# Reading an antibody interface through side-chain swaps

The target is a nitroreductase family deazaflavin-dependent oxidoreductase from Cryobacterium.

Target sequence: MSFDDRHRQMYSGGRPGRAALRSNRFMGRLAASGLLGWWLIRLDTVNPKSGTPLRLPLVTARVDRRRYVVSMLGQGARWVRNVRAADGRVSIRAGMSRAVQLTEVDVGRRPAIIKNYLQRAPGARPHIPVDKDAPVAEFAAIAADYPVFEIGRVR

Starting antibody Fv, with heavy and light chains each numbered sequentially: VH: QVQLVQSGAEVKKPGSSVKVSCKASGGTFNYDIVSWVRQAPGQGLEYLGYIVPYMDYTRYNQKFKGRVTITADKSTSTAYMELSSLRSEDTAVYYCARFVQEYSSPVSTFYWGQGTMVTVSS VL: DVVMTQSPLSLPVTLGQPASISCRSSQSFLHINVSHYFYWFQQRPGQSPRRLIYKDSNRASGVPDRFSGSGSGTDFTLKISRVEAEDVGVYYCMQRRKAPYTFGQGTKLEIK

Folding the sequences together gives this model.
């Protein structure tokens, strides 16, 4: 069983399993420390119905001096629903906590961002079915399945 | 509502070409995956290829080895499939199918056209 | 190319009884989370195919809850908990993880 096969089993059924949840907690603490700069951040969201917090580590993409987060688990990820319900107003921690505005990126802009994301996020490669070195246009066939949000300042 | 309307049935001679159109309405045509699939009489479904109109990006099933060309006209929301050097075994119903990609929904949708019968006979 | 192999190819079923159709992929390339890129379609006699299950296990709008999809790795299953007369037709699995996208051979479901 390869590393990629084992990693995928941590996320079987489109949801994280227990091993993935433990790894996310460790990586969330590392992200929150700020030691990795803006490469790895902790995203802090709340469930819109219960108010229950959801905090998770995310690798950022960077294209044309703008920063993005990508949902490697796709449209059904809980943090994506939380972000959409909050109209993009959430917080991140990378050393210090800050309020941010996440703005969902149109499908047409996603291919370049997802490709950049795969260069920076080895852990996402088993989840996104286009090779990291494929031409940008090849990502168009899957772009709608992977929400992308631009990280901006709160107005 | 999402709808796909294909051009009418055609009868062709071997060695000629056919071009089937597929006009889309509703949704965001430019970002969709517009696929072409065929079904010979009494047979299963066979994938020909797809186009993503926004990027003018195509992928083809290599079985057809340069005989198939898929194009799109964004201004009319119409996709086309042209199959050349027709043989009798190309007799089939040709479907366009549209994977509508909506970025703000967890539900993606897949719609089929009504089909176009292409008959290749002497 | 990824070969999708369906079993059985012919499935006579008594009304009200369960039915199960399997689909196996020929390549481990579907080891990526297949819930995004595996589909079941239903084709009733004389009609275009219609979607039934998308992204591995999600039912399409208007599909009764007696239909369910499951699977992991290379093996996938469509189940009908209680077959009804309207379920007659041919069922196809499809992968779109790797181009060219490919279909199973089809399973013809008939009422005994």
């Amino acid at each position: 069983m390869s590393f990629d096969d084992r990693h995928r089993q941590m996320y079987s059924g489109g949801r994280p399993g227990r091993a993935a949840l433990r790894s996310n907690r460790f990586m969330g603490r590392l992200a929150a420390s700020g030691l990795l700069g803006w490469w790895l951040i902790r995203l802090d969201t709340v469930n819109p119905k219960s108010g229950t917090p959801l905090r998770l580590p995310l690798v950022t993409a960077r294209v044309d001096r703008r920063r993005y987060v990508v949902s490697m688990l796709g449209q059904g990820a809980r943090w994506v629903r939380n972000v959409r319900a909050a109209d993009g107003r959430v917080s991140i921690r990378a050393g210090m906590s800050r309020a941010v505005q996440l703005t969902e990126v149109d499908v047409g802009r996603r291919p370049a961002i997802i490709k950049n994301y795969l260069q920076r996020a080895p852990g996402a490669r088993p989840h996104i079915p286009v090779d990291k070195d494929a031409p940008v246009a090849e990502f168009a066939a899957i772009a709608a399945d992977y929400p992308v949000f631009e990280i901006g300042r709160v107005r | 509502q999402v709808q796909l309307v294909q051009s009418g049935a055609e009868v062709k001679k071997p060695g000629s070409s056919v071009k089937v159109s597929c006009k889309a309405s509703g949704g965001t045509f430019n970002y969709d995956i517009v696929s072409w699939v065929r079904q010979a009489p009494g047979q299963g479904l066979e994938y020909l290829g797809y186009i993503v109109p926004y990027m003018d990006y195509t992928r083809y099933n290599q079985k057809f080895k340069g005989r198939v060309t898929i194009t799109a006209d964004k201004s009319t929301s119409t996709a086309y499939m042209e199959l050349s050097s027709l043989r009798s075994e190309d007799t089939a119903v040709y479907y366009c199918a549209r994977f509508v990609q909506e970025y703000s929904s967890p539900v993606s949708t897949f719609y089929w056209g009504q089909g176009t019968m292409v008959t290749v006979s002497s | 190319d990824v070969v999708m192999t369906q079993s059985p190819l012919s499935l006579p079923v008594t009304l009200g009884q369960p039915a199960s159709i399997s689909c196996r992929s020929s390549q481990s390339f579907l080891h990526i989370n297949v819930s995004h890129y595996f589909y079941w379609f239903q084709q009733r006699p004389g009609q275009s195919p219609r979607r039934l299950i998308y992204k591995d296990s999600n039912r399409a709008s208007g599909v009764p809850d007696r239909f369910s999809g499951s699977g992991s790795g290379t093996d996938f299953t469509l189940k009908i908990s209680r077959v009804e007369a309207e379920d007659v037709g041919v069922y196809y699995c499809m992968q779109r993880r790797k181009a060219p996208y490919t279909f199973g051979q089809g399973t013809k479901l008939e009422i005994k």

Every structure here is predicted, and every effect reflects a computed assessment of the interface rather than a measurement.

## 1. What does proline do at heavy 33?

Heavy Ile33, in CDR-H1, rests against target Ala141. With I33P, the candidate is a far poorer predicted binder, and the model cannot place it reliably. Proline may both spoil the fit against alanine and strain the backbone.

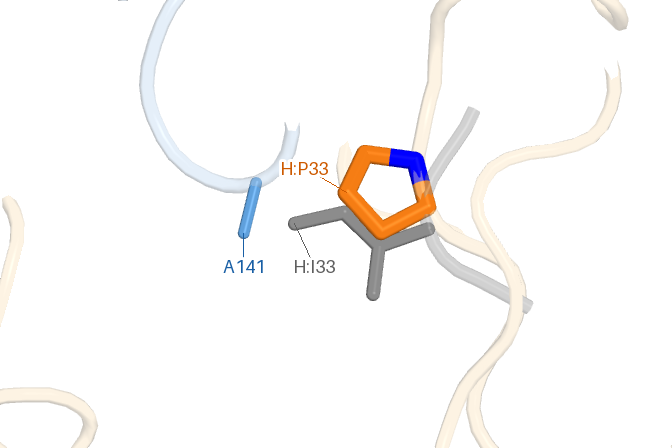
Heavy I33P beside target Ala141, with the old side chain gray, the new one orange and the target blue. These views use one predicted model apiece and draw its polar contacts as dashes; some don't hold up in repeat predictions, and the text doesn't count them.

## 2. How do heavy I33L and light Y37A fare together?

Heavy Ile33 covers target Ala141, while light Tyr37, in CDR-L1, lies against target Pro129 and Ile142 and hydrogen-bonds to Asp145 and Tyr146.

Predicted affinity is much lower, with no dependable pose. Removing tyrosine's ring and hydroxyl looks costly, but the pairing hides each swap's share.

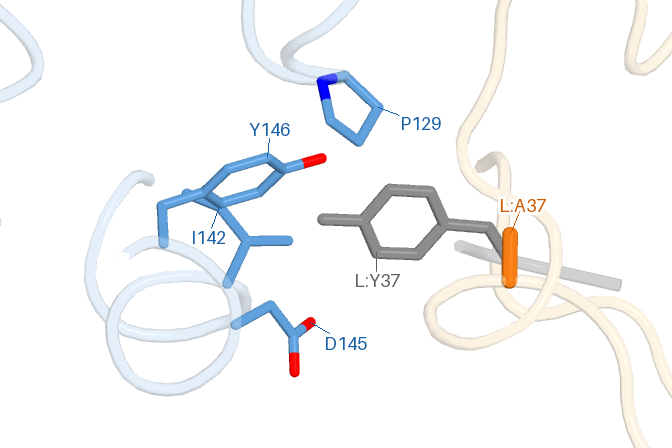
Light Y37A with target Pro129, Ile142, Asp145 and Tyr146.

## 3. Can arginine replace heavy Tyr57?

Y57R changes a CDR-H2 tyrosine that touches target Ala137 and Glu138, hydrogen-bonding to the latter. The swap is expected to hurt badly, and no convincing complex emerges. Although arginine could pair with glutamate, the ring's broad packing surface may matter more.

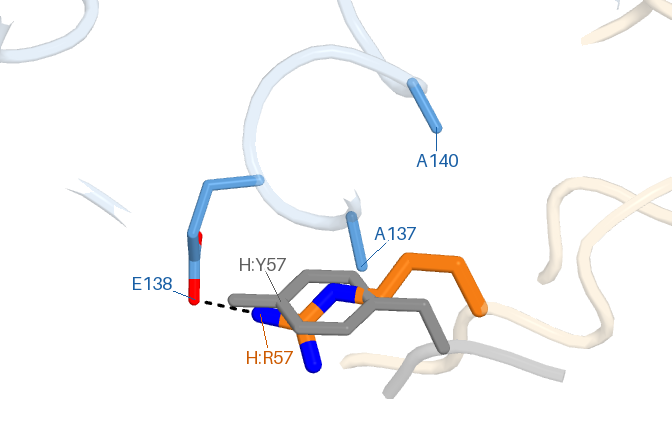
Heavy Y57R with target Ala137, Glu138 and Ala140.

## 4. What if heavy Ser104 becomes glutamate?

This CDR-H3 serine only grazes target Arg84. S104E is predicted to diminish binding and leaves the pose uncertain. A longer, acidic side chain might crowd the loop or repel the target's own Glu104 nearby.

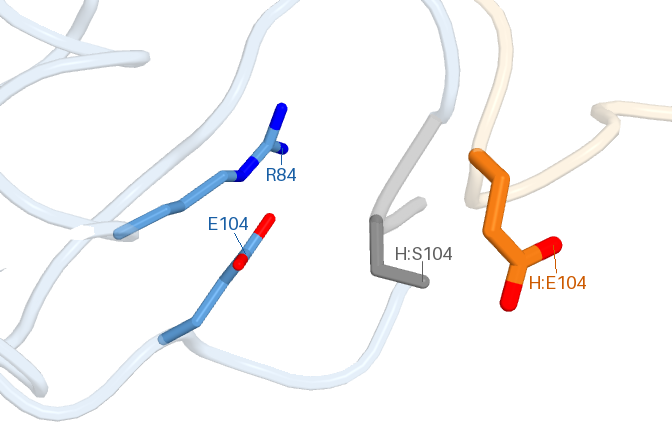
Heavy S104E laid onto the parent's pose, near target Arg84 and Glu104.

## 5. Does polarity matter at light 32?

I32N puts an amide in CDR-L1 where light Ile32 leans on target His127. Predicted affinity is essentially unchanged, so the parent sequence stays.

Light Asn32 meets target Tyr11 and Ser12 and hydrogen-bonds to the Tyr11 backbone, apparently trading one contact for others of similar worth.

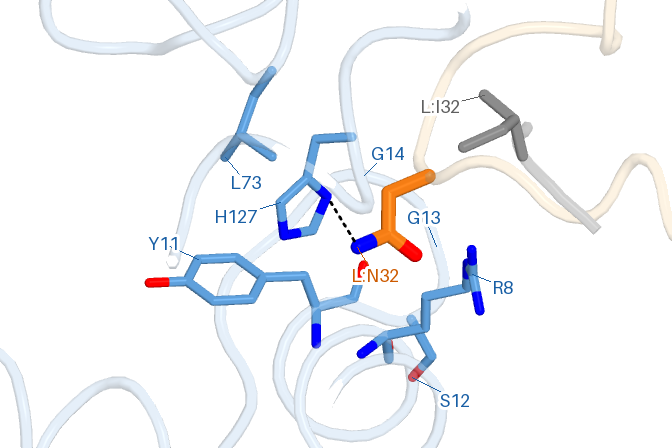
Light I32N near target Tyr11, Ser12 and His127, with the parent laid onto the candidate's pose.

## 6. How does a charge fare at heavy 33?

I33E replaces the heavy-chain isoleucine over target Ala141 with glutamate. By the model, this candidate is far less likely to bind and has no trustworthy placement. Alanine's methyl group offers a carboxylate no partner, so burying that charge is probably expensive.

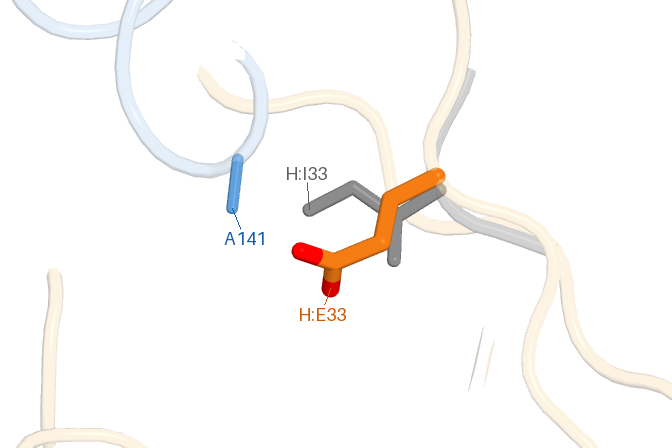
Heavy I33E laid onto the parent's pose, beside target Ala141.

## 7. What does a longer side chain do at heavy 52?

Heavy Val52, in CDR-H2, sits against target Ala140. V52M is predicted to diminish binding sharply, leaving the complex unresolved. Both side chains are hydrophobic, which suggests that methionine is the wrong size or shape for this space.

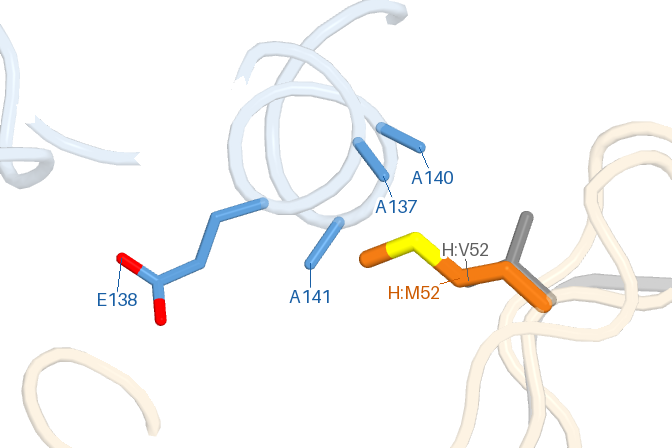
Heavy V52M laid onto the parent's pose, with target Ala137, Glu138, Ala140 and Ala141.

## 8. Can glycine stand in for light Tyr37?

Y37G removes the ring touching target Pro129 and Ile142, along with the hydrogen bonds to Asp145 and Tyr146. The result is a much poorer predicted binder without a reliable pose. This swap comes alone, so it implicates the tyrosine directly, though glycine's flexibility may add to the cost.

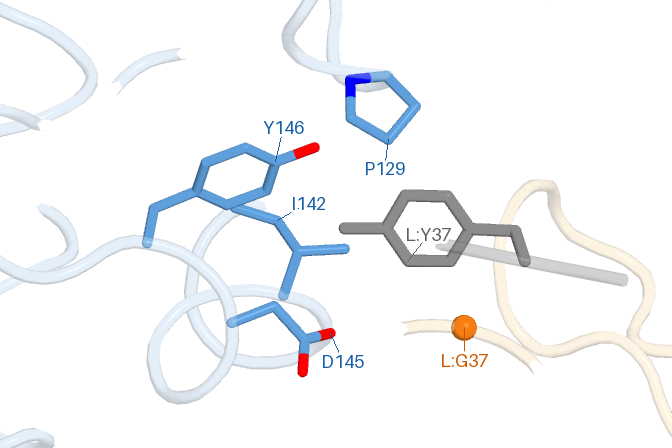
Light Y37G with target Pro129, Ile142, Asp145 and Tyr146.

## 9. What about threonine at heavy 33?

I33T keeps heavy Ile33's branching but presents a smaller, more polar group to target Ala141. Predicted affinity is far lower, and the placement is doubtful. Together with proline and glutamate, this suggests the site depends on isoleucine's hydrophobic bulk and shape.

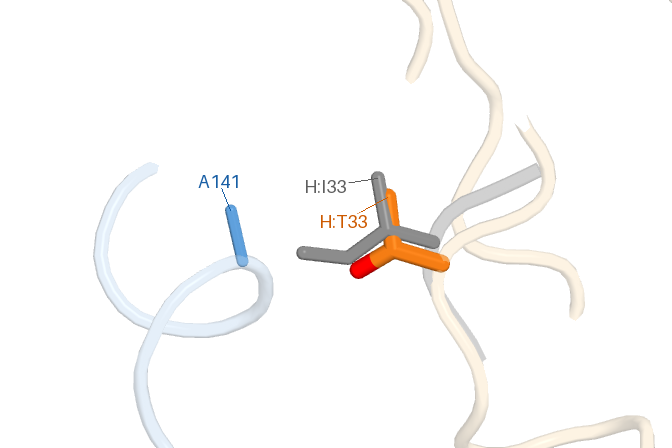
Heavy I33T beside target Ala141.

## 10. What comes of pairing light H31G and H36L?

Both histidines belong to CDR-L1. Light His31 touches and hydrogen-bonds to target Arg8, while light His36 just brushes target Asp145. The pair is predicted to boost binding, and both swaps enter the parent sequence.

Light Gly31 skims target Arg8, Tyr11 and His127, and light Leu36 settles against target Asp145. Glycine may let the loop adjust while leucine fills space, but neither is tested alone.

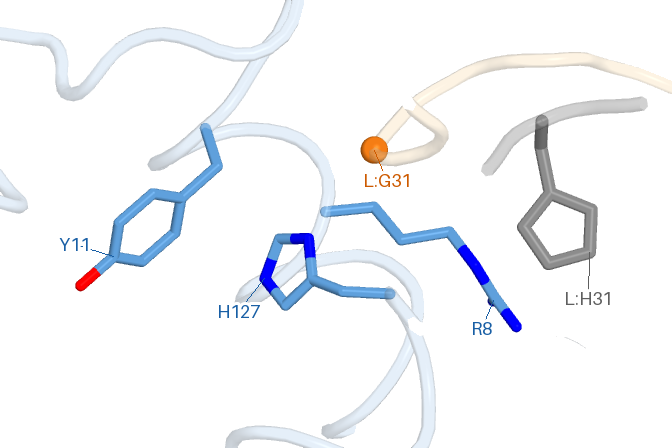
Light H31G with target Arg8, Tyr11 and His127, the earlier binder laid onto the candidate's pose.

## 11. How do heavy Y57L and light L36R combine?

In the parent sequence, heavy Tyr57 covers target Ala137 and Glu138, and light Leu36 meets target Asp145. Swapping both is expected to hurt greatly.

Heavy Leu57 now touches target Glu138 and Ala141, while light Arg36 hydrogen-bonds to target Tyr146 and the Leu73 backbone. These bonds may not repay the lost packing, though either swap could be responsible.

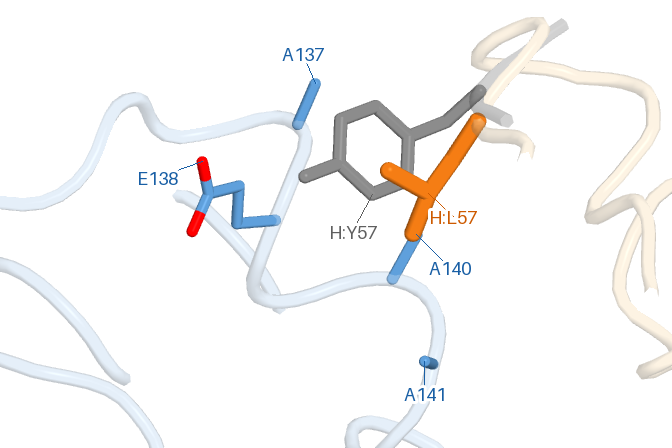
Heavy Y57L with target Ala137, Glu138, Ala140 and Ala141.

## 12. What happens with heavy R59N and Q101I?

Heavy Arg59, in CDR-H2, forms a salt bridge with target Glu138, and heavy Gln101, in CDR-H3, rests on target Ala144. The model finds this candidate much less likely to bind and cannot settle on a pose. Neutral asparagine cannot keep the salt bridge, a plausible cause, but branched isoleucine might also disturb CDR-H3.

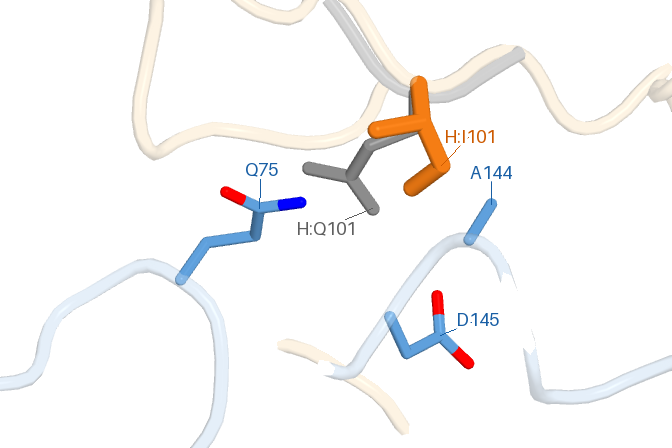
Heavy Q101I with target Gln75, Ala144 and Asp145.

## 13. What do tyrosines do at heavy 101 and light 31?

Heavy Q101Y replaces the glutamine on target Ala144, and light G31Y replaces the glycine skimming target Arg8, Tyr11 and His127. Predicted affinity stays about level, and neither swap is kept.

The pose shifts. Heavy Tyr101 touches and hydrogen-bonds to target Gln75. Light Tyr31 meets target His7, Arg8 and Pro126, and its backbone hydrogen-bonds to target His127. Repositioning may accommodate the rings without any net gain.

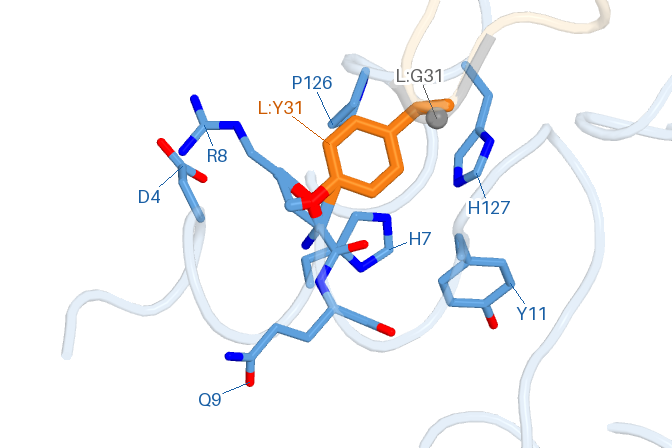
Light G31Y with target residues including His7, Arg8, Pro126 and His127.

## 14. What if heavy Ser104 becomes glycine?

S104G removes a side chain that makes only glancing contact with target Arg84. The swap is expected to help and joins the parent sequence.

Heavy Gly104 itself only brushes target Gln75 and Arg84. Its neighbour, heavy Tyr103, now lies against target Arg84 and hydrogen-bonds to both it and target Glu104. A smaller, more flexible residue may let the loop position that tyrosine, which would also fit glutamate's poorer showing.

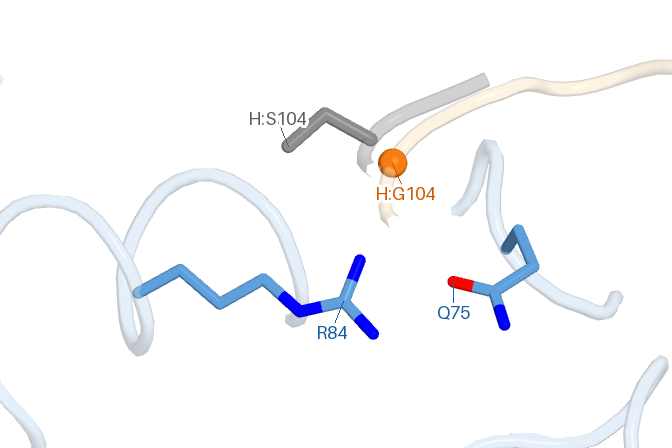
Heavy S104G with target Gln75 and Arg84.

## 15. Does heavy Tyr54's hydroxyl matter?

Y54F removes the hydroxyl from a CDR-H2 ring resting on target Gly108 and Ala140. The candidate is a better predicted binder and is carried forward.

Heavy Phe54 keeps both contacts and adds target Pro111. The tyrosine hydrogen-bonds to the target's Gly108 backbone in the starting complex but no longer does in the parent, so a purely hydrophobic ring probably suits this nonpolar patch.

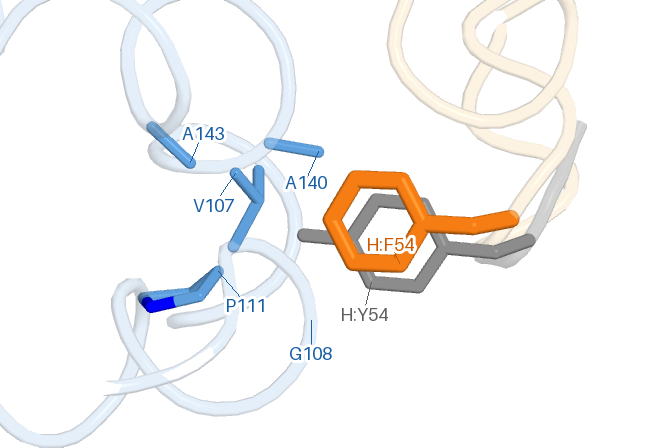
Heavy Y54F with target residues including Gly108, Pro111 and Ala140.

## What does this target want from a binder?

The best candidate combines light H31G and H36L with heavy S104G and Y54F. It is a far better predicted binder than the start, with a confidently modelled interface.

Its sequence: VH: QVQLVQSGAEVKKPGSSVKVSCKASGGTFNYDIVSWVRQAPGQGLEYLGYIVPFMDYTRYNQKFKGRVTITADKSTSTAYMELSSLRSEDTAVYYCARFVQEYGSPVSTFYWGQGTMVTVSS VL: DVVMTQSPLSLPVTLGQPASISCRSSQSFLGINVSLYFYWFQQRPGQSPRRLIYKDSNRASGVPDRFSGSGSGTDFTLKISRVEAEDVGVYYCMQRRKAPYTFGQGTKLEIK

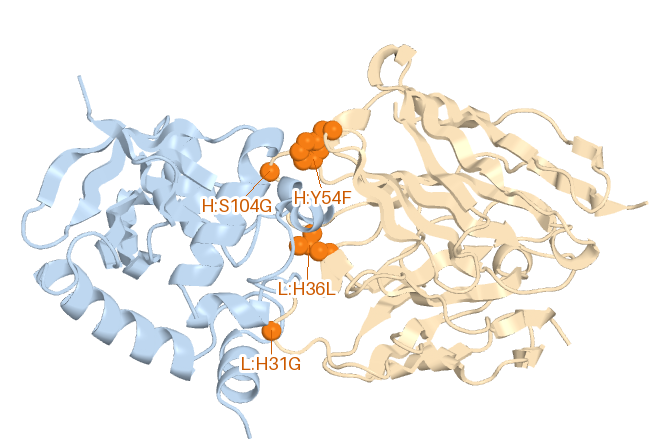
The final complex, with the target pale blue, the binder pale orange and side chains that differ from the start as orange spheres.

The predictions favor close hydrophobic cover over the target's helical Pro111, Ala137, Ala140 and Ala141. Branched heavy Ile33 and Val52 supply it alongside heavy Met55 and the rings of heavy Phe54 and Tyr57.

They also favor partners for the target's acids. Heavy Arg59 pairs with target Glu138 and light Arg96 with target Asp145, while light Tyr37 provides both aromatic packing and hydrogen bonds to target Asp145 and Tyr146.

In the loops, the preference is for glycine at heavy 104, beside a hydrogen-bonding heavy Tyr103, and for light Gly31 with Leu36 as a pair. In the final model both glycines hydrogen-bond through their backbones, heavy Gly104 to target Gln75 and light Gly31 to target Arg8 and His127. Light 32 accepts isoleucine or asparagine.

The predictions argue against proline or polar residues at heavy 33, methionine at heavy 52, arginine at heavy 57, glutamate at heavy 104 and stripping the ring from light Tyr37. Heavy Y57L with light L36R, and heavy R59N with Q101I, are disfavored as pairs.